# Mutating an antibody Fv against a DUF4926 domain-containing protein

The target was a DUF4926 domain-containing protein from Cyanobacteriota.

Target sequence: MDNLQLHNLVALKEDITSKLFMTNQPILLRHGQVGTIIEILGEGEAFEVEFADGDGQAYAMLAVPREKLMALHDQPILLER

Starting Fv, numbered sequentially along each chain: VH: QVQLQESGPGLVKPSETLSLTCTVSGFSLSSYFVHWVRQAPGKGLEWLGVINYIGEIAYNTPFTSRLTISVDTSKNQFSLKLSSVTAADTAVYYCARGKYQLLLHWGQGTLVTVSS VL: EIVLTQSPDFQSVTPKEKVTITCRASQSVANDLHWYQQKPDQSPKLLIKHAFFLQSGIPSRFSGSGSGTDFTLTINSLEAEDAATYYCQQGYDIQPTFGQGTKLEIK

Backbone model:
Amino acid sequence: MDNLQLHNLVALKEDITSKLFMTNQPILLRHGQVGTIIEILGEGEAFEVEFADGDGQAYAMLAVPREKLMALHDQPILLER
Amino acid sequence: QVQLQESGPGLVKPSETLSLTCTVSGFSLSSYFVHWVRQAPGKGLEWLGVINYIGEIAYNTPFTSRLTISVDTSKNQFSLKLSSVTAADTAVYYCARGKYQLLLHWGQGTLVTVSS
Amino acid sequence: EIVLTQSPDFQSVTPKEKVTITCRASQSVANDLHWYQQKPDQSPKLLIKHAFFLQSGIPSRFSGSGSGTDFTLTINSLEAEDAATYYCQQGYDIQPTFGQGTKLEIK
Repeated sequence: MDNLQLHNLVALKEDITSKLFMTNQPILLRHGQVGTIIEILGEGEAFEVEFADGDGQAYAMLAVPREKLMALHDQPILLER
Repeated sequence: QVQLQESGPGLVKPSETLSLTCTVSGFSLSSYFVHWVRQAPGKGLEWLGVINYIGEIAYNTPFTSRLTISVDTSKNQFSLKLSSVTAADTAVYYCARGKYQLLLHWGQGTLVTVSS
Repeated sequence: EIVLTQSPDFQSVTPKEKVTITCRASQSVANDLHWYQQKPDQSPKLLIKHAFFLQSGIPSRFSGSGSGTDFTLTINSLEAEDAATYYCQQGYDIQPTFGQGTKLEIK
């Protein structure tokens, strides 16, 4: 079982409606929306996931259950030769 | 260690401007929101406003004409000014560090009494 | 504006008993509801975040439940030090709002 950790990149497995922080503009975070884990909740039952724009400015943060997150990997695992 | 400390005069005369500062330490301003909340004696909590890490501000609607929140990042200080005060503005004033709208850490509060 | 209504306003309780406090929101706040404890002459302290999760350092006798519009704070086996006022707060909107508070006193 993959252990999701602080600062990991994750993607949503389903659509979730939310609001932009400073404007309250309703938004749809889609299946596949990428965010970053900033807190582990419970013993990994859920995570605080921060969503940031291309300039790194956070626009939303949600507590998302583990089963609604897909782990993303930006590095391969090197296998033995 | 995160710390927030409110300071300002304990007594303000009616019609004058209430001016407070919140000195913060133990966290980067670029990482968090800072909220102002007040509590009249014997009453509940009333949110006043917030400033985020890039200086954007939102005020509670009834206070938009009287309230100014600002930050001085060189001093790690946040300021609150409330103009044209009346006895209804007598309260304990708190600053609080937010993880967005989650108020994680609160200052000890400072009582401001509005009286002639 | 999202209005939070707590129940009861006040409760006198005996140590070791289970206490339940409710919070009802005027519209859905998803799971963005938080609970604070304020002891006399102290600032509020975060107890429970995101409806369910204890903040670090909070005793396990505290628990939270609910989602959407109806939320509950539960204290299992009340301790004397739990005499305080409890507030719910929604963080769904830019403007957080608080419930009116529930004061617990020990008999």

Every structure and binding effect described here was a computational prediction, not a measurement.

## Light-chain Tyr92Lys/Ile94Trp

Predicted binding was essentially unchanged by light-chain Tyr92Lys/Ile94Trp. The tyrosine had rested against target Lys19, whereas the lysine only grazed that like-charged residue and Thr17. The tryptophan added contact with target Phe21 but lacked the isoleucine's backbone hydrogen bond to Asn24. Gains and losses may have cancelled, and the starting design remained the template.

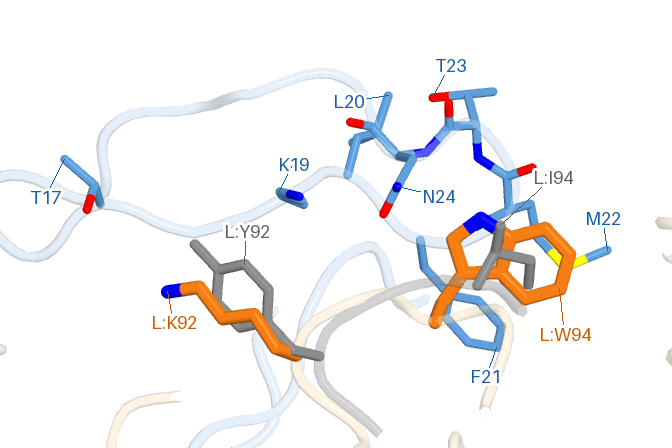
Light-chain Tyr92Lys/Ile94Trp, with old side chains in gray, new ones in orange and target residues, including Lys19, Phe21, Met22 and Asn24, in blue. These views use one predicted model apiece and draw its polar contacts as dashes; the discussion ignores those that don't recur across predictions.

## Heavy-chain Asn52Thr and light-chain Ile94Val

Heavy-chain Asn52Thr with light-chain Ile94Val was predicted to improve binding. The threonine packed against target Met22, which the asparagine had hardly reached. The valine kept the backbone hydrogen bond to target Asn24 and extended its contacts to Phe21 and Thr23. Small branched side chains may have fitted this partly hydrophobic loop well, although neither mutation was tested alone. Both entered the template.

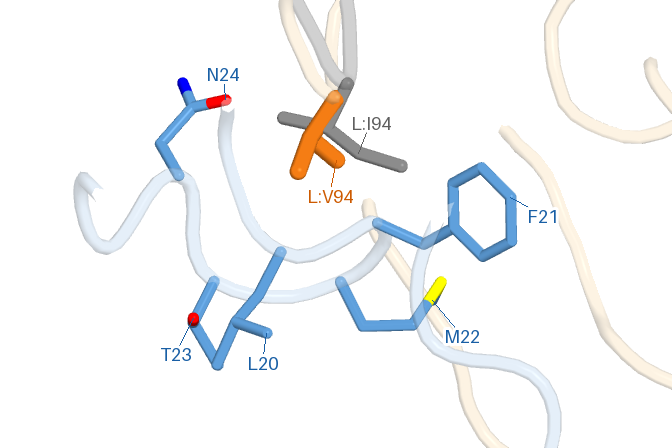
Light-chain Ile94Val beside target Phe21, Met22, Thr23 and Asn24.

## Heavy-chain Tyr100Phe and light-chain Asn31Ser/Phe53Met

The modelled interaction became far weaker with heavy-chain Tyr100Phe and light-chain Asn31Ser/Phe53Met. The mutant could not be placed reliably, so only the old contacts offered clues. The tyrosine had hydrogen-bonded to target Glu50, and phenylalanine lacks its hydroxyl. The asparagine had bonded to the backbone of target Ala63, while the light-chain ring had covered target Leu41, Gly42 and Ala46. Disturbing any of these could have been responsible.

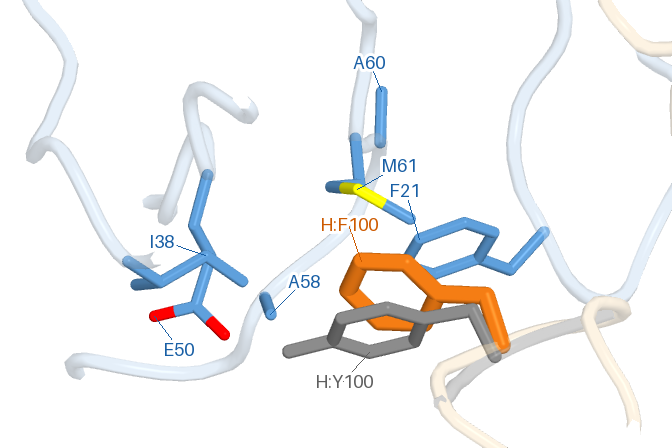
Heavy-chain Tyr100Phe, overlaid on the template's pose, near target Phe21, Glu50, Ala58 and Met61.

## Heavy-chain Phe33Trp and light-chain Tyr92Asp

Heavy-chain Phe33Trp and light-chain Tyr92Asp were together predicted to stabilize the complex. The larger indole spanned target Phe21 and Met22, where the template's phenylalanine had engaged only Phe21. The aspartate took over the salt bridge to target Lys19 from light-chain Asp93, which now hydrogen-bonded to target Asn24. Broader hydrophobic cover, the rearranged polar contacts or both could have helped. The pair was carried forward.

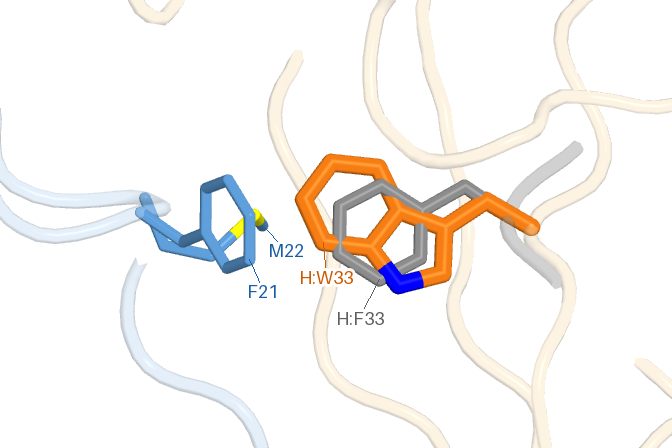
Heavy-chain Phe33Trp with target Phe21 and Met22.

## Light-chain His50Met/Phe53Asn/Asp92Glu

Light-chain His50Met/Phe53Asn/Asp92Glu sharply reduced predicted binding and left no trustworthy model of the complex. Methionine could not be expected to reproduce the histidine's hydrogen bond to target Glu48, and asparagine offered little nonpolar surface for target Leu41 and Ala46. Glutamate kept the charge that had paired with target Lys19, making it the mildest change chemically, though the effects could not be separated.

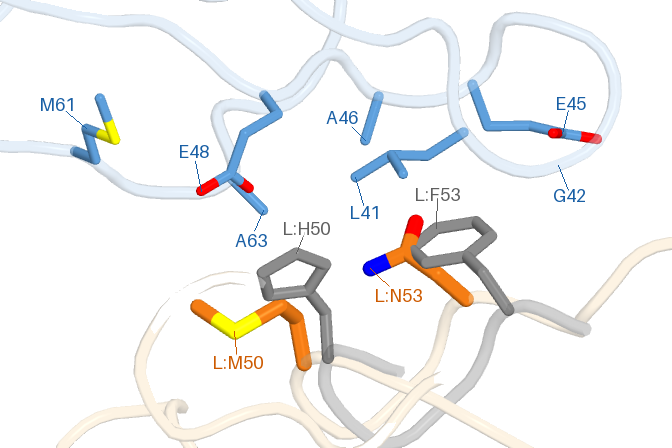
Light-chain His50Met/Phe53Asn near target Leu41, Ala46, Glu48 and Met61.

## Light-chain Asn31Ser/Phe53Glu

Light-chain Asn31Ser/Phe53Glu was predicted to impair binding severely. No dependable pose emerged. Glutamate would have put a charge on the target's nonpolar Leu41 patch, close to the like-charged Glu45, and serine may have been too short to reach the backbone of target Ala63.

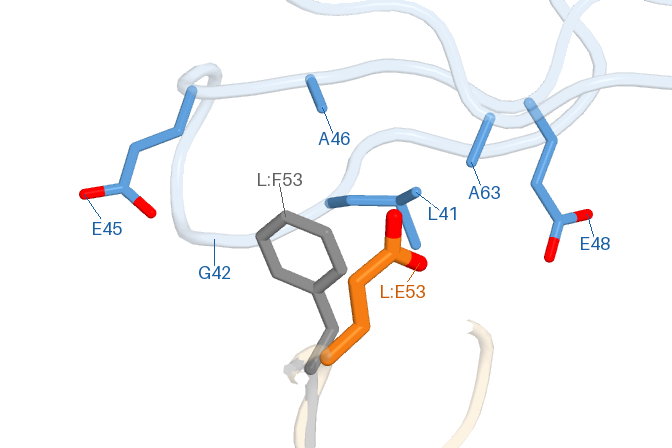
Light-chain Phe53Glu, superimposed on the template's pose, with target Leu41, Gly42, Glu45 and Ala46.

## Heavy-chain Ile57Tyr and light-chain Phe53Ile

With heavy-chain Ile57Tyr and light-chain Phe53Ile, predicted binding fell steeply, and the binder's placement became uncertain. The heavy-chain isoleucine had only brushed target Met22, so it had little contact to lose, although a bulky tyrosine might have interfered. The light-chain mutation preserved hydrophobicity, suggesting that the surface around target Gly42 may have needed the flat shape of a ring as well.

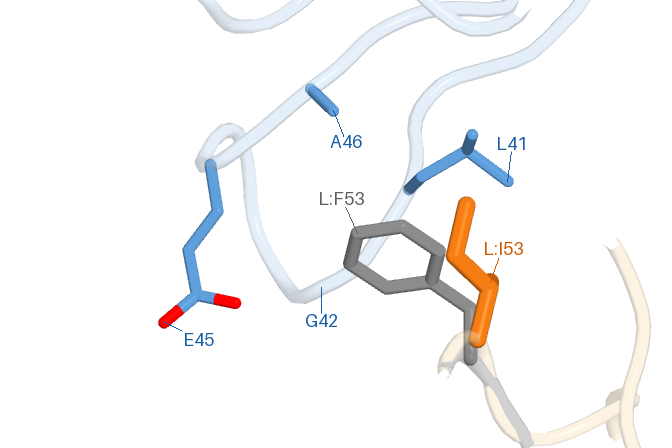
Light-chain Phe53Ile, laid over the template's pose, beside target Leu41, Gly42 and Ala46.

## Light-chain Asp92Trp/Val94Leu

Light-chain Asp92Trp/Val94Leu left the modelled interaction about as strong as before. The tryptophan exchanged a salt bridge for packing against target Ser18 and Lys19, while light-chain Asp93 resumed its pairing with that lysine, perhaps compensating. The leucine retained contact with target Met22 and the backbone hydrogen bond to Asn24. Neither mutation was adopted.

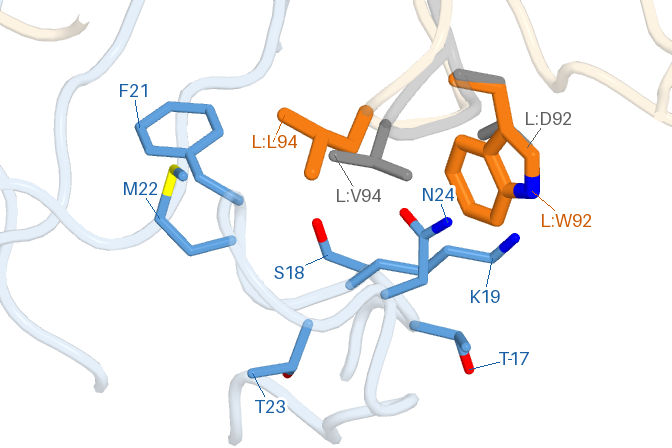
Light-chain Asp92Trp/Val94Leu with target Ser18, Lys19, Met22 and Asn24.

## Heavy-chain Ile57Thr/Lys99Arg

No appreciable change in predicted binding followed heavy-chain Ile57Thr/Lys99Arg. Arginine preserved the salt bridges to target Glu39 and Glu48, although the hydrogen bond to the backbone of target Ile38 disappeared. Positive charge thus seemed more important than that bond. The threonine, like the isoleucine, only skimmed target Met22, and the template was retained.

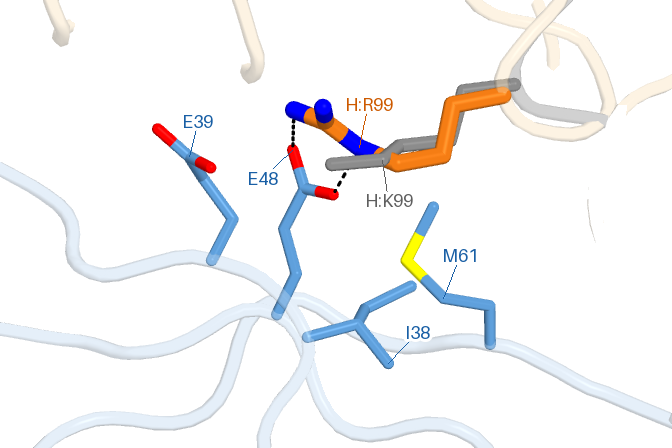
Heavy-chain Lys99Arg among target Ile38, Glu39, Glu48 and Met61.

## Heavy-chain Tyr53Thr/Ile54Ala/Leu102Ile

The modelled interaction grew stronger with heavy-chain Tyr53Thr/Ile54Ala/Leu102Ile, and this mutant became the template. The contacts did not readily explain why: the threonine and alanine made only marginal contact with target Gln57, as did the isoleucine with target Glu48 and Met61. Elsewhere, light-chain Lys49 gained a salt bridge to target Glu48 and light-chain Val94 met target Thr23, while some packing against target Leu41 and the hydrogen bond to Ile38 were lost.

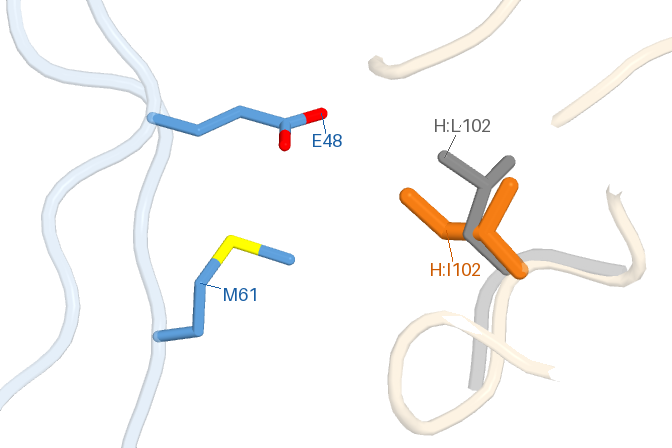
Heavy-chain Leu102Ile near target Glu48 and Met61.

## Light-chain Phe53Ile/Val94Gln

Light-chain Phe53Ile/Val94Gln was predicted to destabilize the complex greatly. Without a reliable pose, the new contacts were unknown. Removing the ring from target Leu41, Gly42 and Ala46 was again a plausible cause, but the longer, polar glutamine might also have fitted poorly where valine had nestled against target Met22, Thr23 and Asn24.

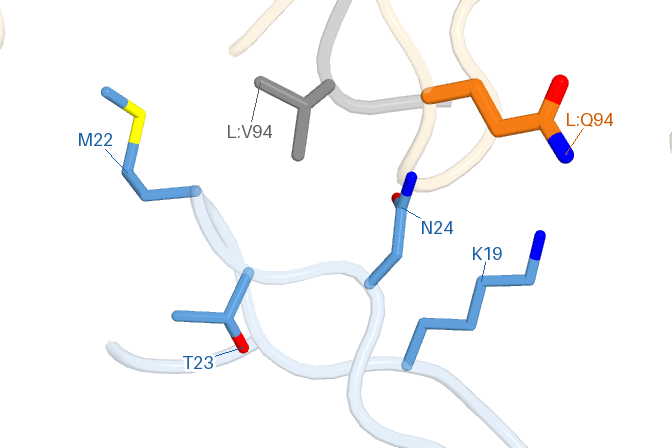
Light-chain Val94Gln, overlaid on the template's pose, beside target Met22, Thr23 and Asn24.

## Heavy-chain Gln101Val and light-chain His50Arg

Predicted binding was much reduced by heavy-chain Gln101Val with light-chain His50Arg. The valine made no steady contact, but the glutamine had scarcely touched the target either. Arginine replaced the histidine's hydrogen bond to target Glu48 with a salt bridge and bonded to the backbone of Met61. Meanwhile, heavy-chain Lys99 lost its salt bridges to target Glu39 and Glu48. The new charge may have displaced an existing partner, so that an attractive local contact came at the expense of the surrounding network.

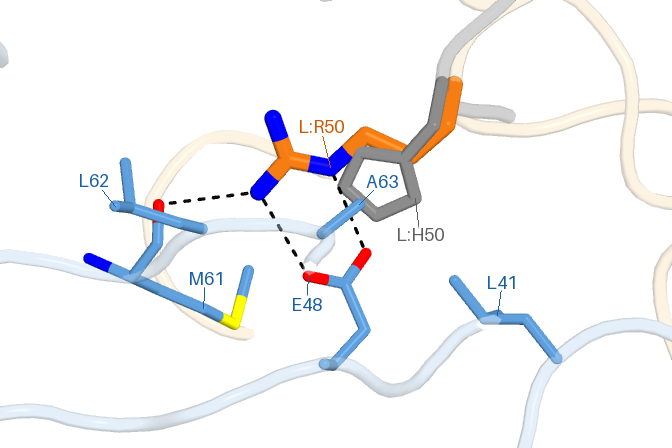
Light-chain His50Arg with target Leu41, Glu48, Met61 and Ala63.

## Heavy-chain Gln101Leu and light-chain Lys49Leu

Combining heavy-chain Gln101Leu with light-chain Lys49Leu made the modelled interaction far weaker. The leucines found hydrophobic partners in target Met22 and Leu41, respectively. However, the light-chain lysine's salt bridges to target Glu39 and Glu48 vanished, and heavy-chain Lys99 also lost its bridge to Glu48. The added packing apparently could not make up for leaving this acidic patch poorly paired.

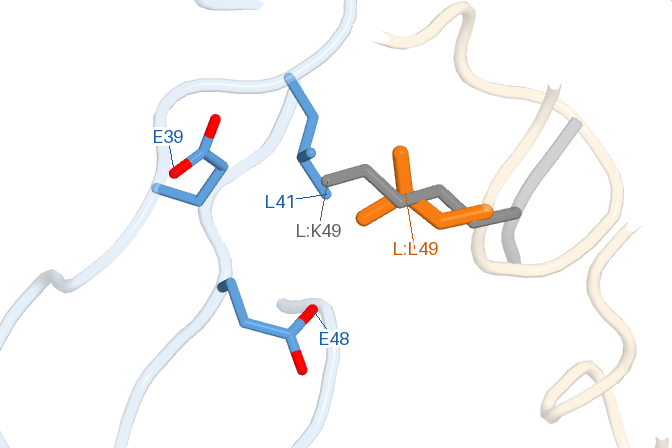
Light-chain Lys49Leu near target Glu39, Leu41 and Glu48.

## Heavy-chain Ile102Leu and light-chain Phe53Leu/Asp93Glu

Heavy-chain Ile102Leu with light-chain Phe53Leu/Asp93Glu was predicted to impair binding drastically, and no convincing pose was found. The heavy-chain mutation restored a residue that earlier templates had tolerated, and glutamate lengthened the side chain at a position hydrogen-bonded to target Asn24. Suspicion fell mainly on losing the ring over target Leu41, since every mutant lacking it had fared badly.

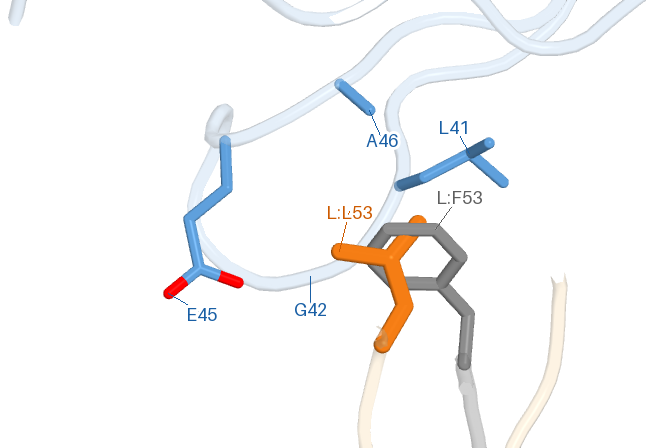
Light-chain Phe53Leu with target Leu41, Gly42, Glu45 and Ala46.

## Heavy-chain Trp33Glu and light-chain Asp92Gln

Heavy-chain Trp33Glu and light-chain Asp92Gln reduced predicted binding. The glutamate still touched target Phe21 but no longer covered Met22, and the glutamine lay against target Lys19 without a salt bridge. Heavy-chain Lys99 also lost its bridge to target Glu39. Because an earlier mutant had tolerated losing light-chain Asp92, placing a charge against the hydrophobic loop seemed the likelier cause.

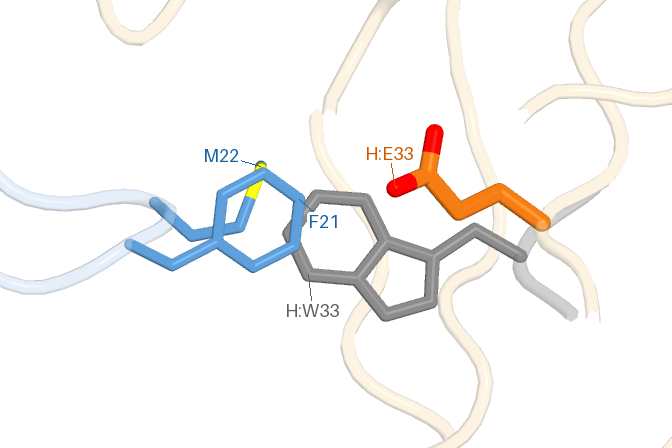
Heavy-chain Trp33Glu beside target Phe21 and Met22.

## Heavy-chain Ser28Val/Lys99Arg and light-chain Gln55Asp

Predicted binding held roughly steady with heavy-chain Ser28Val/Lys99Arg and light-chain Gln55Asp. Arginine again maintained the salt bridges to target Glu39 and Glu48, while the other mutated positions had no lasting target contact before or after. Light-chain Lys49 gave up its bridge to target Glu48 and regained packing against Leu41. The template stayed as it was.

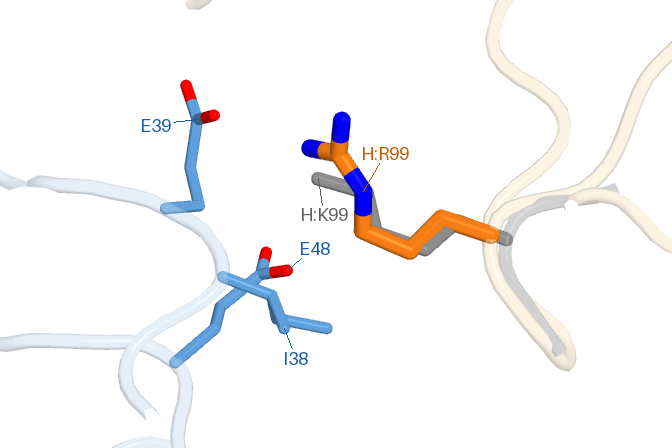
Heavy-chain Lys99Arg with target Ile38, Glu39 and Glu48.

## The final design

The best design carried heavy-chain Phe33Trp/Asn52Thr/Tyr53Thr/Ile54Ala/Leu102Ile and light-chain Tyr92Asp/Ile94Val. Its predicted binding was greatly improved over the start, and its interface was modelled with confidence.

Final sequences: VH: QVQLQESGPGLVKPSETLSLTCTVSGFSLSSYWVHWVRQAPGKGLEWLGVITTAGEIAYNTPFTSRLTISVDTSKNQFSLKLSSVTAADTAVYYCARGKYQILLHWGQGTLVTVSS VL: EIVLTQSPDFQSVTPKEKVTITCRASQSVANDLHWYQQKPDQSPKLLIKHAFFLQSGIPSRFSGSGSGTDFTLTINSLEAEDAATYYCQQGDDVQPTFGQGTKLEIK

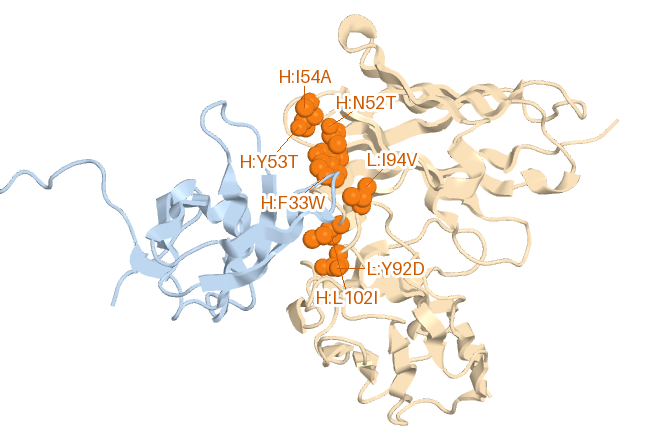
The whole final complex, with the target in pale blue, the binder in pale orange and side chains that differ from the start as orange spheres.

## What the predictions favored

At target Glu39 and Glu48, the predictions favored positive charge from heavy-chain position 99, either lysine or arginine, and from the light-chain framework residue Lys49. Light-chain His50 supplied a hydrogen bond alongside them. Mutants that removed the light-chain lysine or replaced the histidine fared much worse.

Over target Leu41, Gly42 and Ala46, they favored the aromatic ring of light-chain Phe53. Aliphatic, polar and acidic replacements all accompanied large predicted losses, although none was tested alone. Heavy-chain Tyr100, which packed against target Phe21 and Met61 and hydrogen-bonded to Glu50, also appeared worth preserving, on thinner evidence.

Along target Phe21 to Asn24, the preferred combination was a large aromatic at heavy-chain position 33 with compact branched residues at heavy-chain 52 and light-chain 94. An aspartate at light-chain 92 or 93 could pair with target Lys19.

Overall, the predictions argued against putting charges on the hydrophobic patches, treating an aliphatic side chain as equivalent to a ring, or gaining a new contact at the cost of the salt bridges to the acidic patch.